Shaping a minibinder against a Rudanella DUF2147 protein

The binder covers a patch of the DUF2147 domain-containing protein from Rudanella where a largely hydrophobic strand surface meets a protruding loop. It is a 65-residue minibinder with three helices. All structures here are computed, and every effect on binding comes from calculation rather than experiment.

Target sequence: MKLLFSLLLLGFLHGPPAHAQANAPADALLGRWYVPSRQSTIEFFKKGNRYFARISDLGGGWEKNYAHTKGKILLTNLQFTGDEWAGGEVIHPASGMRFDAALTLKNPNTIRAIAYKGARFLHREFIMVRQAPPSESLTGK

Starting binder sequence: MSLKDLGLSEDEIERIERIVYRVHGDQAETIEDVRALAEEHADDIIALYKAFGSVEELEKFEEDF

A model of the two together, with the target as the first chain:
Amino acid sequence: MKLLFSLLLLGFLHGPPAHAQANAPADALLGRWYVPSRQSTIEFFKKGNRYFARISDLGGGWEKNYAHTKGKILLTNLQFTGDEWAGGEVIHPASGMRFDAALTLKNPNTIRAIAYKGARFLHREFIMVRQAPPSESLTGK
Amino acid sequence: MSLKDLGLSEDEIERIERIVYRVHGDQAETIEDVRALAEEHADDIIALYKAFGSVEELEKFEEDF
């Protein structure tokens, strides 16, 4: 099953993109990220100028109780404000409760995300690490 | 003062203070510092507590989220 879209489609889609060095930091969020505290992976994507994430893979024992959440939206409606992605929500996969979310890029491969309600005083913090197959384990070292 | 208005036991208040320490412990060296932070932000803590309904659920938010 995988056929997919390879295509093309593209080729000419205005193609060669604007991923110059001035590429917007907002798009640095896109792609797959590993969440060590949950041993799970999420995938960011965008629709218009808003950013979303879905649960991509579950590990660390979460797959036993939360397999039904794979593919569900975890983060919704985030907007880049120049220094962070905020103004959206995180949806707790077990309870369905919605919290405010804010994410900052600590370096090109590390995001600090918080979930909070109203004020940010008592927040829950998560680190997310960019998932890039060739760079992780020593498979190539 | 404000956390006492919720009718929480001393144990429940201490558990909330432990969360405050975990989140802001770089700003608080003593239990008195933690209590001062909690009182200063009591409205935010109360709102979050009411959203969860119990100290246990608030602790789960911090642990399980």

The binder's first two helices surround target loop residues F121 and L122, while its third helix and tail lie over the strands near target F99 and R124. Every swap is in the binder, and each trial is compared with the current lead, initially the starting design.

What is the net effect of E63D on predicted binding? Essentially none. Neither glutamate nor the shorter aspartate makes steady target contact from this spot in helix 3, and the starting design stays.

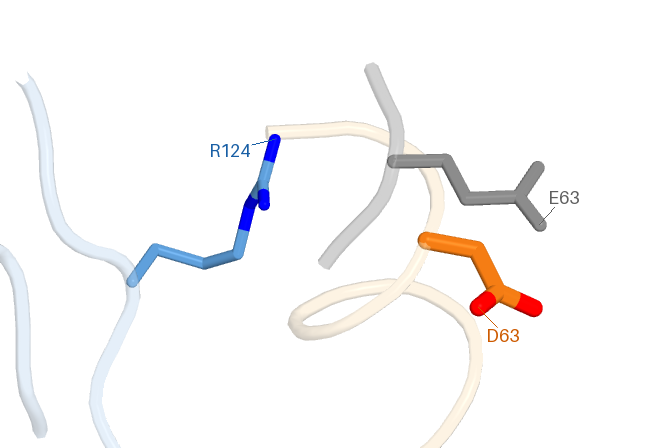
E63D near target R124, with the old side chain gray, the new one orange and target residues blue. These views use one predicted model apiece and draw its polar contacts as dashes; the discussion ignores those that don't recur across predictions.

How does predicted binding shift, if at all, with E62H? It shifts upward. Glutamate in helix 3 rests against target R124. Histidine keeps the backbone hydrogen bond to R124, packs against L122 and hydrogen-bonds to the backbone of target L122 and H123. This closer engagement of the loop may explain the gain, and H62 enters the current lead.

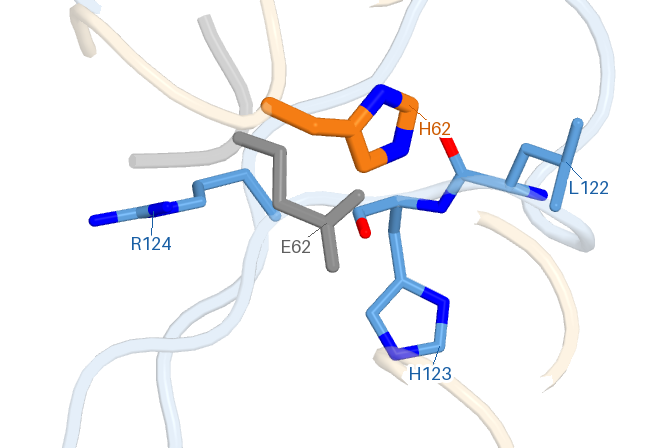
E62H with target L122, H123 and R124.

Does H41N push predicted affinity up or down? Neither, it seems. Histidine and asparagine both lean on target F121 from helix 2, so a ring appears unnecessary here. The current lead keeps H41.

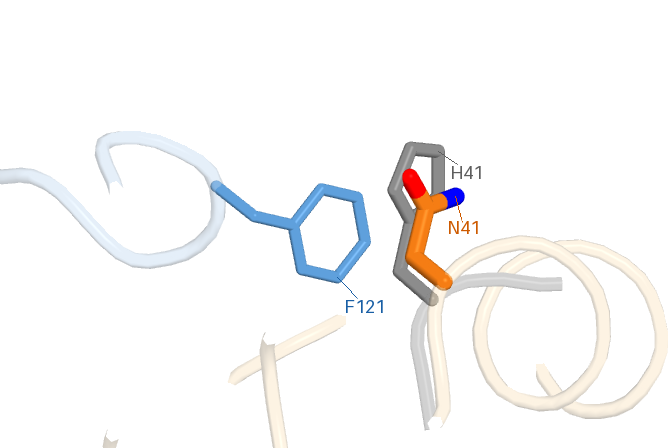
H41N beside target F121.

What consequence does V20Y have for modelled binding? It becomes much weaker, and the swap is dropped. Valine in helix 1 sits against target F121. Tyrosine may be too bulky for that space, but the variant cannot be placed reliably, so this remains a guess.

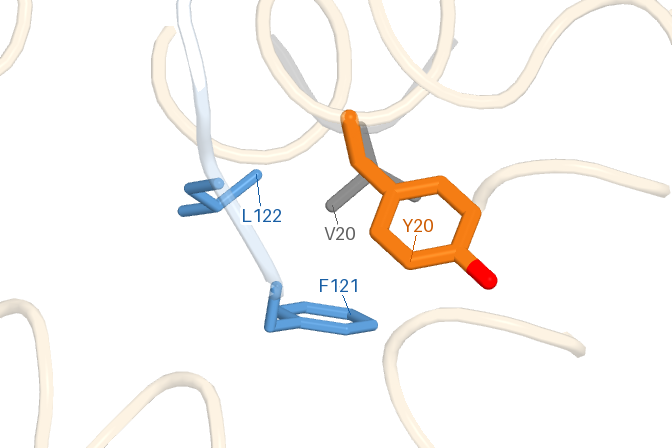
V20Y with target F121 and L122.

What net effect is predicted for I19F/V23I? A loss in binding. In helix 1, I19 touches target L122 and V23 touches target H123. Both swaps add bulk and could crowd the loop, but the docking is uncertain and neither can be blamed alone. Both are discarded.

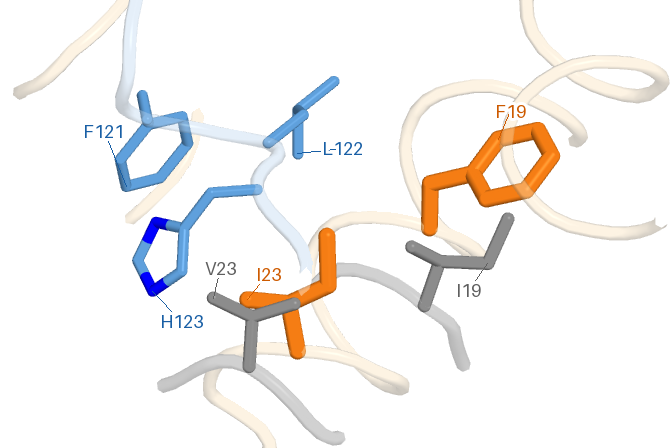
I19F/V23I with target F121, L122 and H123.

Which way, if any, does F65L move computed binding? Downward. The terminal phenylalanine spreads over target V90, H92, F99, A115, R124 and F126. Of these, leucine reaches only R124 and F126, though the backbone hydrogen bond to target R38 survives and binder V20 picks up L122. Reduced coverage of the strands may matter in this design, and F65 stays.

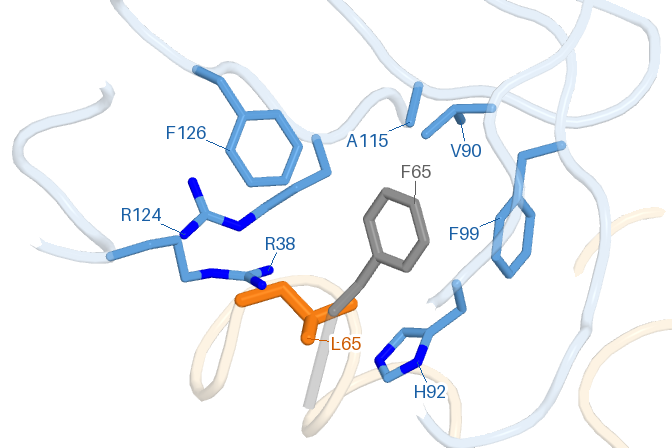
F65L with target R38, V90, H92, F99, A115, R124 and F126.

Is I31V/L48Q expected to raise or lower affinity? It raises it greatly, and both helix 2 swaps join the current lead. Position 31 has no steady target contact before or after. L48 simply packs against target K117 and L122, whereas glutamine hydrogen-bonds to the backbone of K117, A119 and L122 and nestles against G118, A119 and L122. An amide can both donate and accept hydrogen bonds, which suits exposed loop backbone. Q48 is therefore the likelier cause, although it is never tested alone.

Elsewhere, binder V20 gains contact with target L122, D44 with F121, and F61 with H123, while H62 loses its hydrogen bonds to L122 and R124.

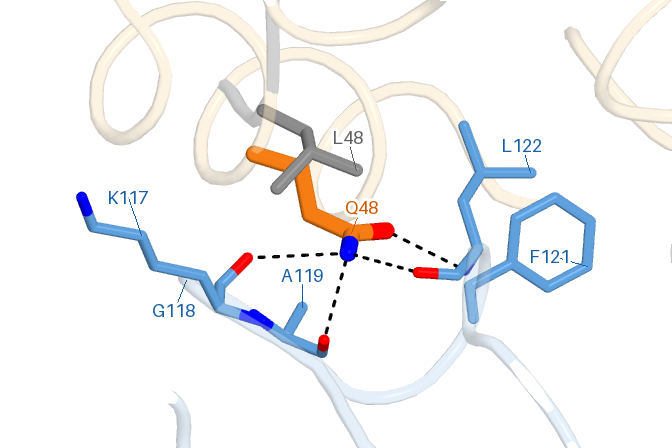
L48Q with target K117, G118, A119, F121 and L122.

What does R35K do to predicted binding? It leaves it about the same. The swap preserves a positive charge in helix 2, where neither side chain steadily meets the target, and it is not kept.

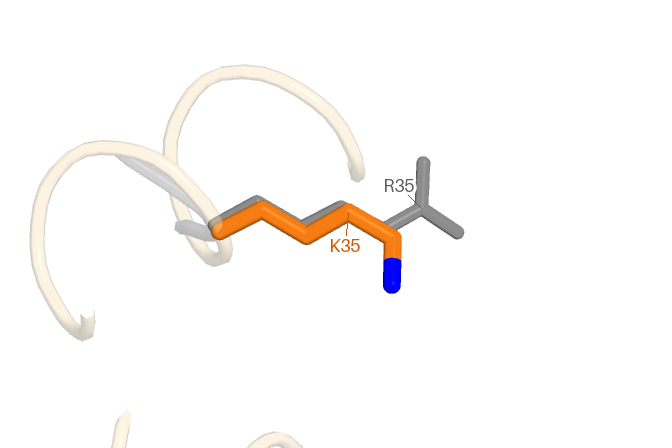
R35K, with no target residue close enough to draw.

What is the net computed effect of L58P/H62A? A large loss in binding, so neither swap is kept. In helix 3, L58 grazes target L122 and H62 packs against it, and neither replacement holds a contact. Binder V20 also loses L122, D44 loses F121, and Q48 loses G118. Proline may distort the helix and loosen the wider interface, but its effect cannot be separated from alanine's.

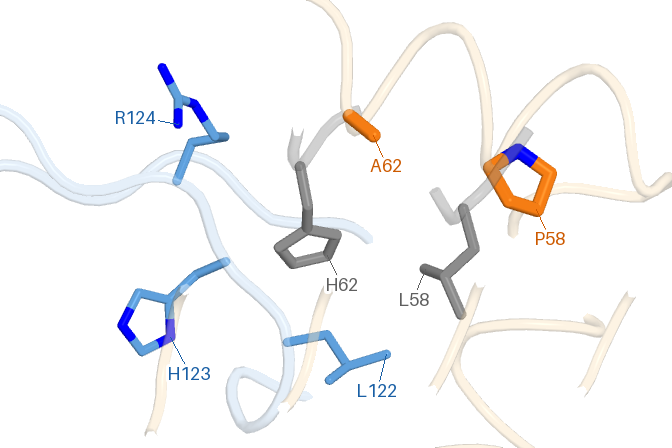
L58P/H62A with target L122, H123 and R124.

Does L37I shift modelled binding at all? Not appreciably. Either hydrophobic side chain meets target F121 from helix 2, although binder V20 slips off L122 in the variant. L37 remains.

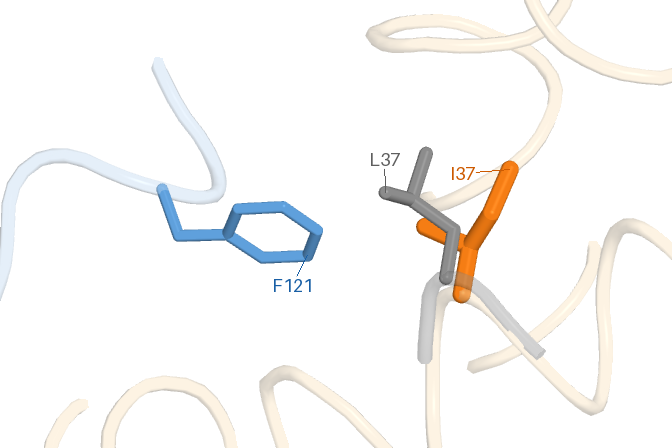
L37I beside target F121.

Would E63D/D64N send predicted affinity up or down? In neither direction. Before and after, these helix 3 positions only skim the target, 63 at R124 and 64 at H92 and R124. Binder H62 regains its backbone hydrogen bond to R124 without evident benefit, and the current lead stands.

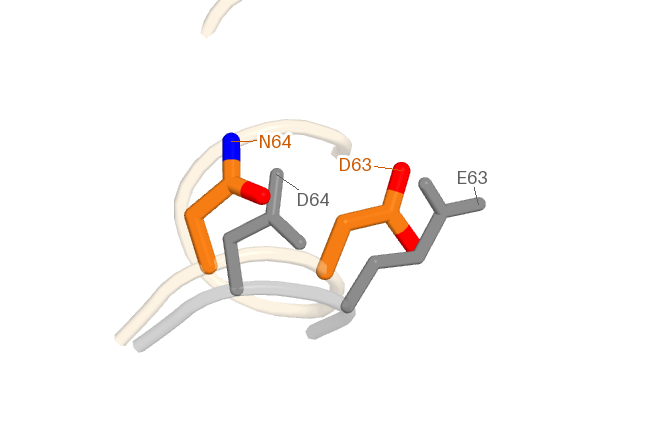
E63D/D64N, with no target residue close enough to draw.

What follows for computed binding from E29I? No real change. Glutamate and hydrophobic isoleucine alike lack steady target contact in the loop between helices 1 and 2, and E29 is retained.

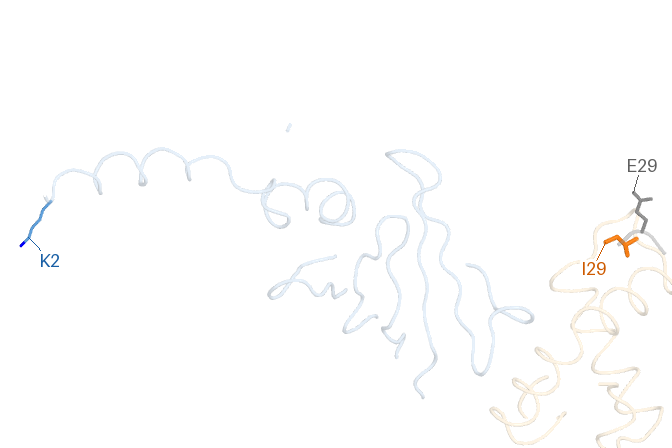
E29I with target K2.

On balance, what does K50R/D64N do to predicted binding? It has no net effect. Position 50 in helix 2 stays off the target, and position 64 brushes target H92 and R124 with or without its charge. Neither swap is adopted.

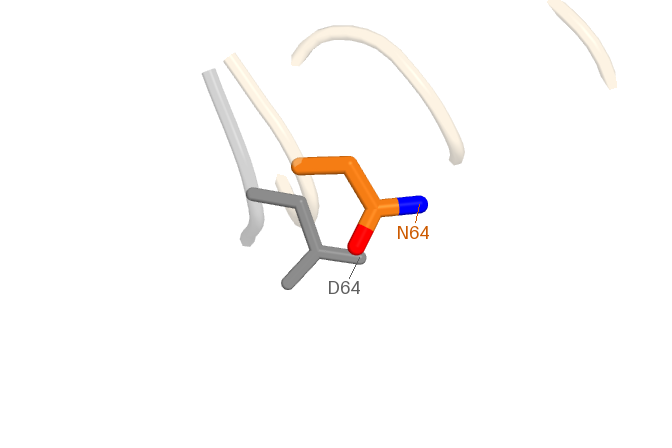
D64N, with no target residue close enough to draw.

How, if at all, does modelled binding move with F65S? It hardly moves. Serine gives up the ring's packing on target H92, F99, A115, R124 and F126 and the backbone hydrogen bond to R38, merely brushing R38, W62 and R124. The contacts do not explain why this is tolerated when leucine was not. The current lead has since acquired I31V/L48Q and may depend less on its tail. F65 stays.

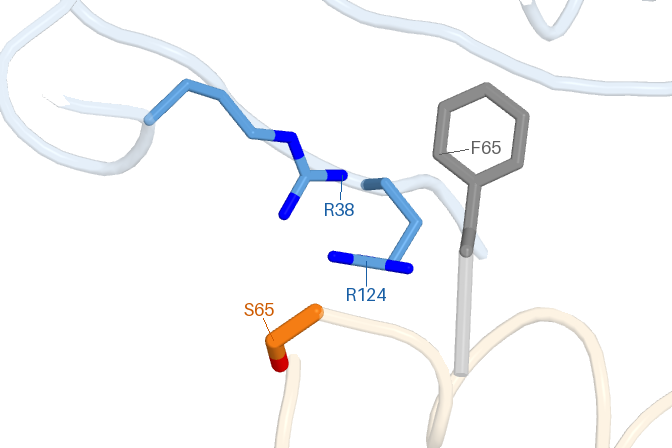
F65S with target R38 and R124, the old binder laid onto the new pose.

Does H24Y/F52S move expected affinity up or down? Down, and the pair is set aside. In helix 1, tyrosine preserves histidine's packing against target F121 and its hydrogen bond to that residue's backbone. In helix 2, F52 covers target F99 and K117, but serine only grazes K117. Binder F61 also loses its backbone hydrogen bond to R124. The missing ring at 52 is the more plausible cause, though the swaps are not tested separately.

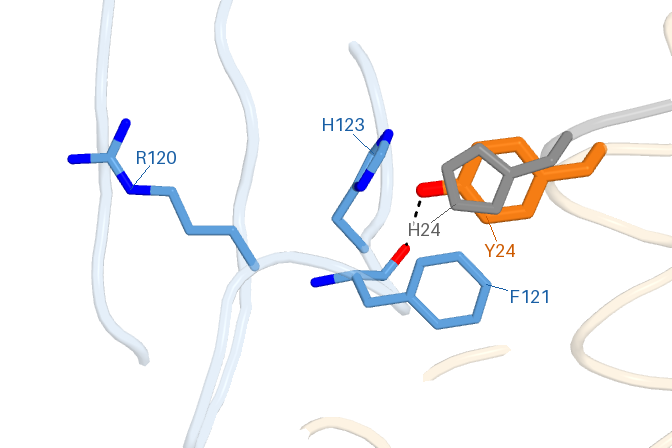
H24Y with target R120, F121 and H123.

What consequence is predicted for the reversal H62E? Binding is about unchanged. Histidine packs against target L122, while glutamate only skims L122, H123 and R124. Binder L58 settles onto L122 as V20 leaves it. Histidine's earlier advantage may have faded once Q48 engaged the same loop, but the current lead keeps it.

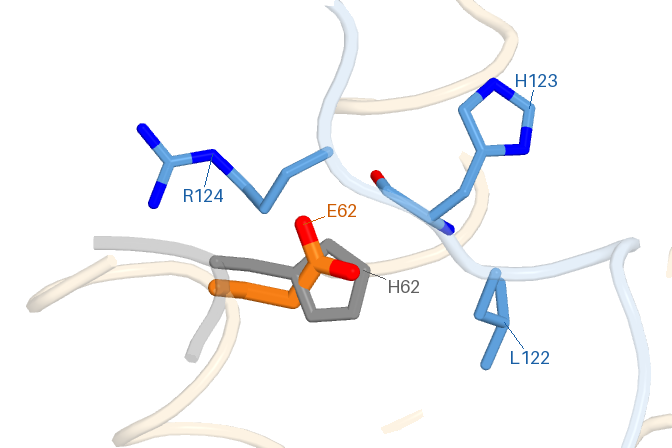
H62E with target L122, H123 and R124.

What is the net result of D44T for computed binding? No clear gain or loss. Aspartate in helix 2 rests on target A119 and F121, threonine scarcely reaches them, and binder V20 loses L122. These contacts appear dispensable, and the swap is not taken up.

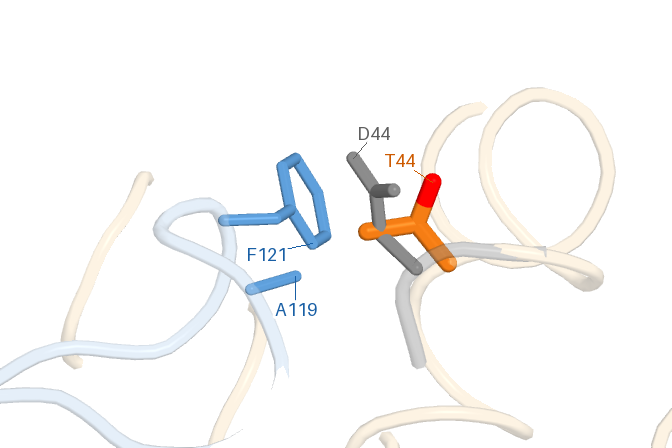
D44T with target A119 and F121.

The best design overall carries I31V/L48Q/E62H. It is predicted to bind far better than the starting design, with a confidently modelled interface.

Final binder sequence: MSLKDLGLSEDEIERIERIVYRVHGDQAETVEDVRALAEEHADDIIAQYKAFGSVEELEKFHEDF

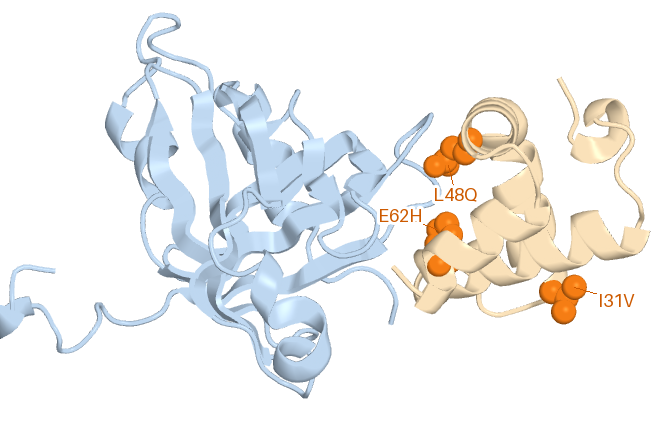
The final complex, with the target pale blue, the binder pale orange and side chains that differ from the start as orange spheres.

What does this target want from a binder? The predictions favor a close fit around target F121 and L122, with compact hydrophobic side chains at binder positions 19, 20, 23, 37 and 45, and H24 bonding to the F121 backbone. They also favor a polar partner for the backbone of target loop 117–122. Glutamine at 48 fills that role, having arrived together with V31.

Over the strands, binder F52 and F61 provide aromatic cover for target F99, although F61 is never varied. Histidine at 62 and phenylalanine at 65 look useful before I31V/L48Q and replaceable afterward. The swaps tried at 29, 35, 41, 44, 50, 63 and 64 make little predicted difference. The models argue against extra bulk at 19, 20 and 23 and, more tentatively because they come from paired swaps, against proline in helix 3 or a small polar residue at 52.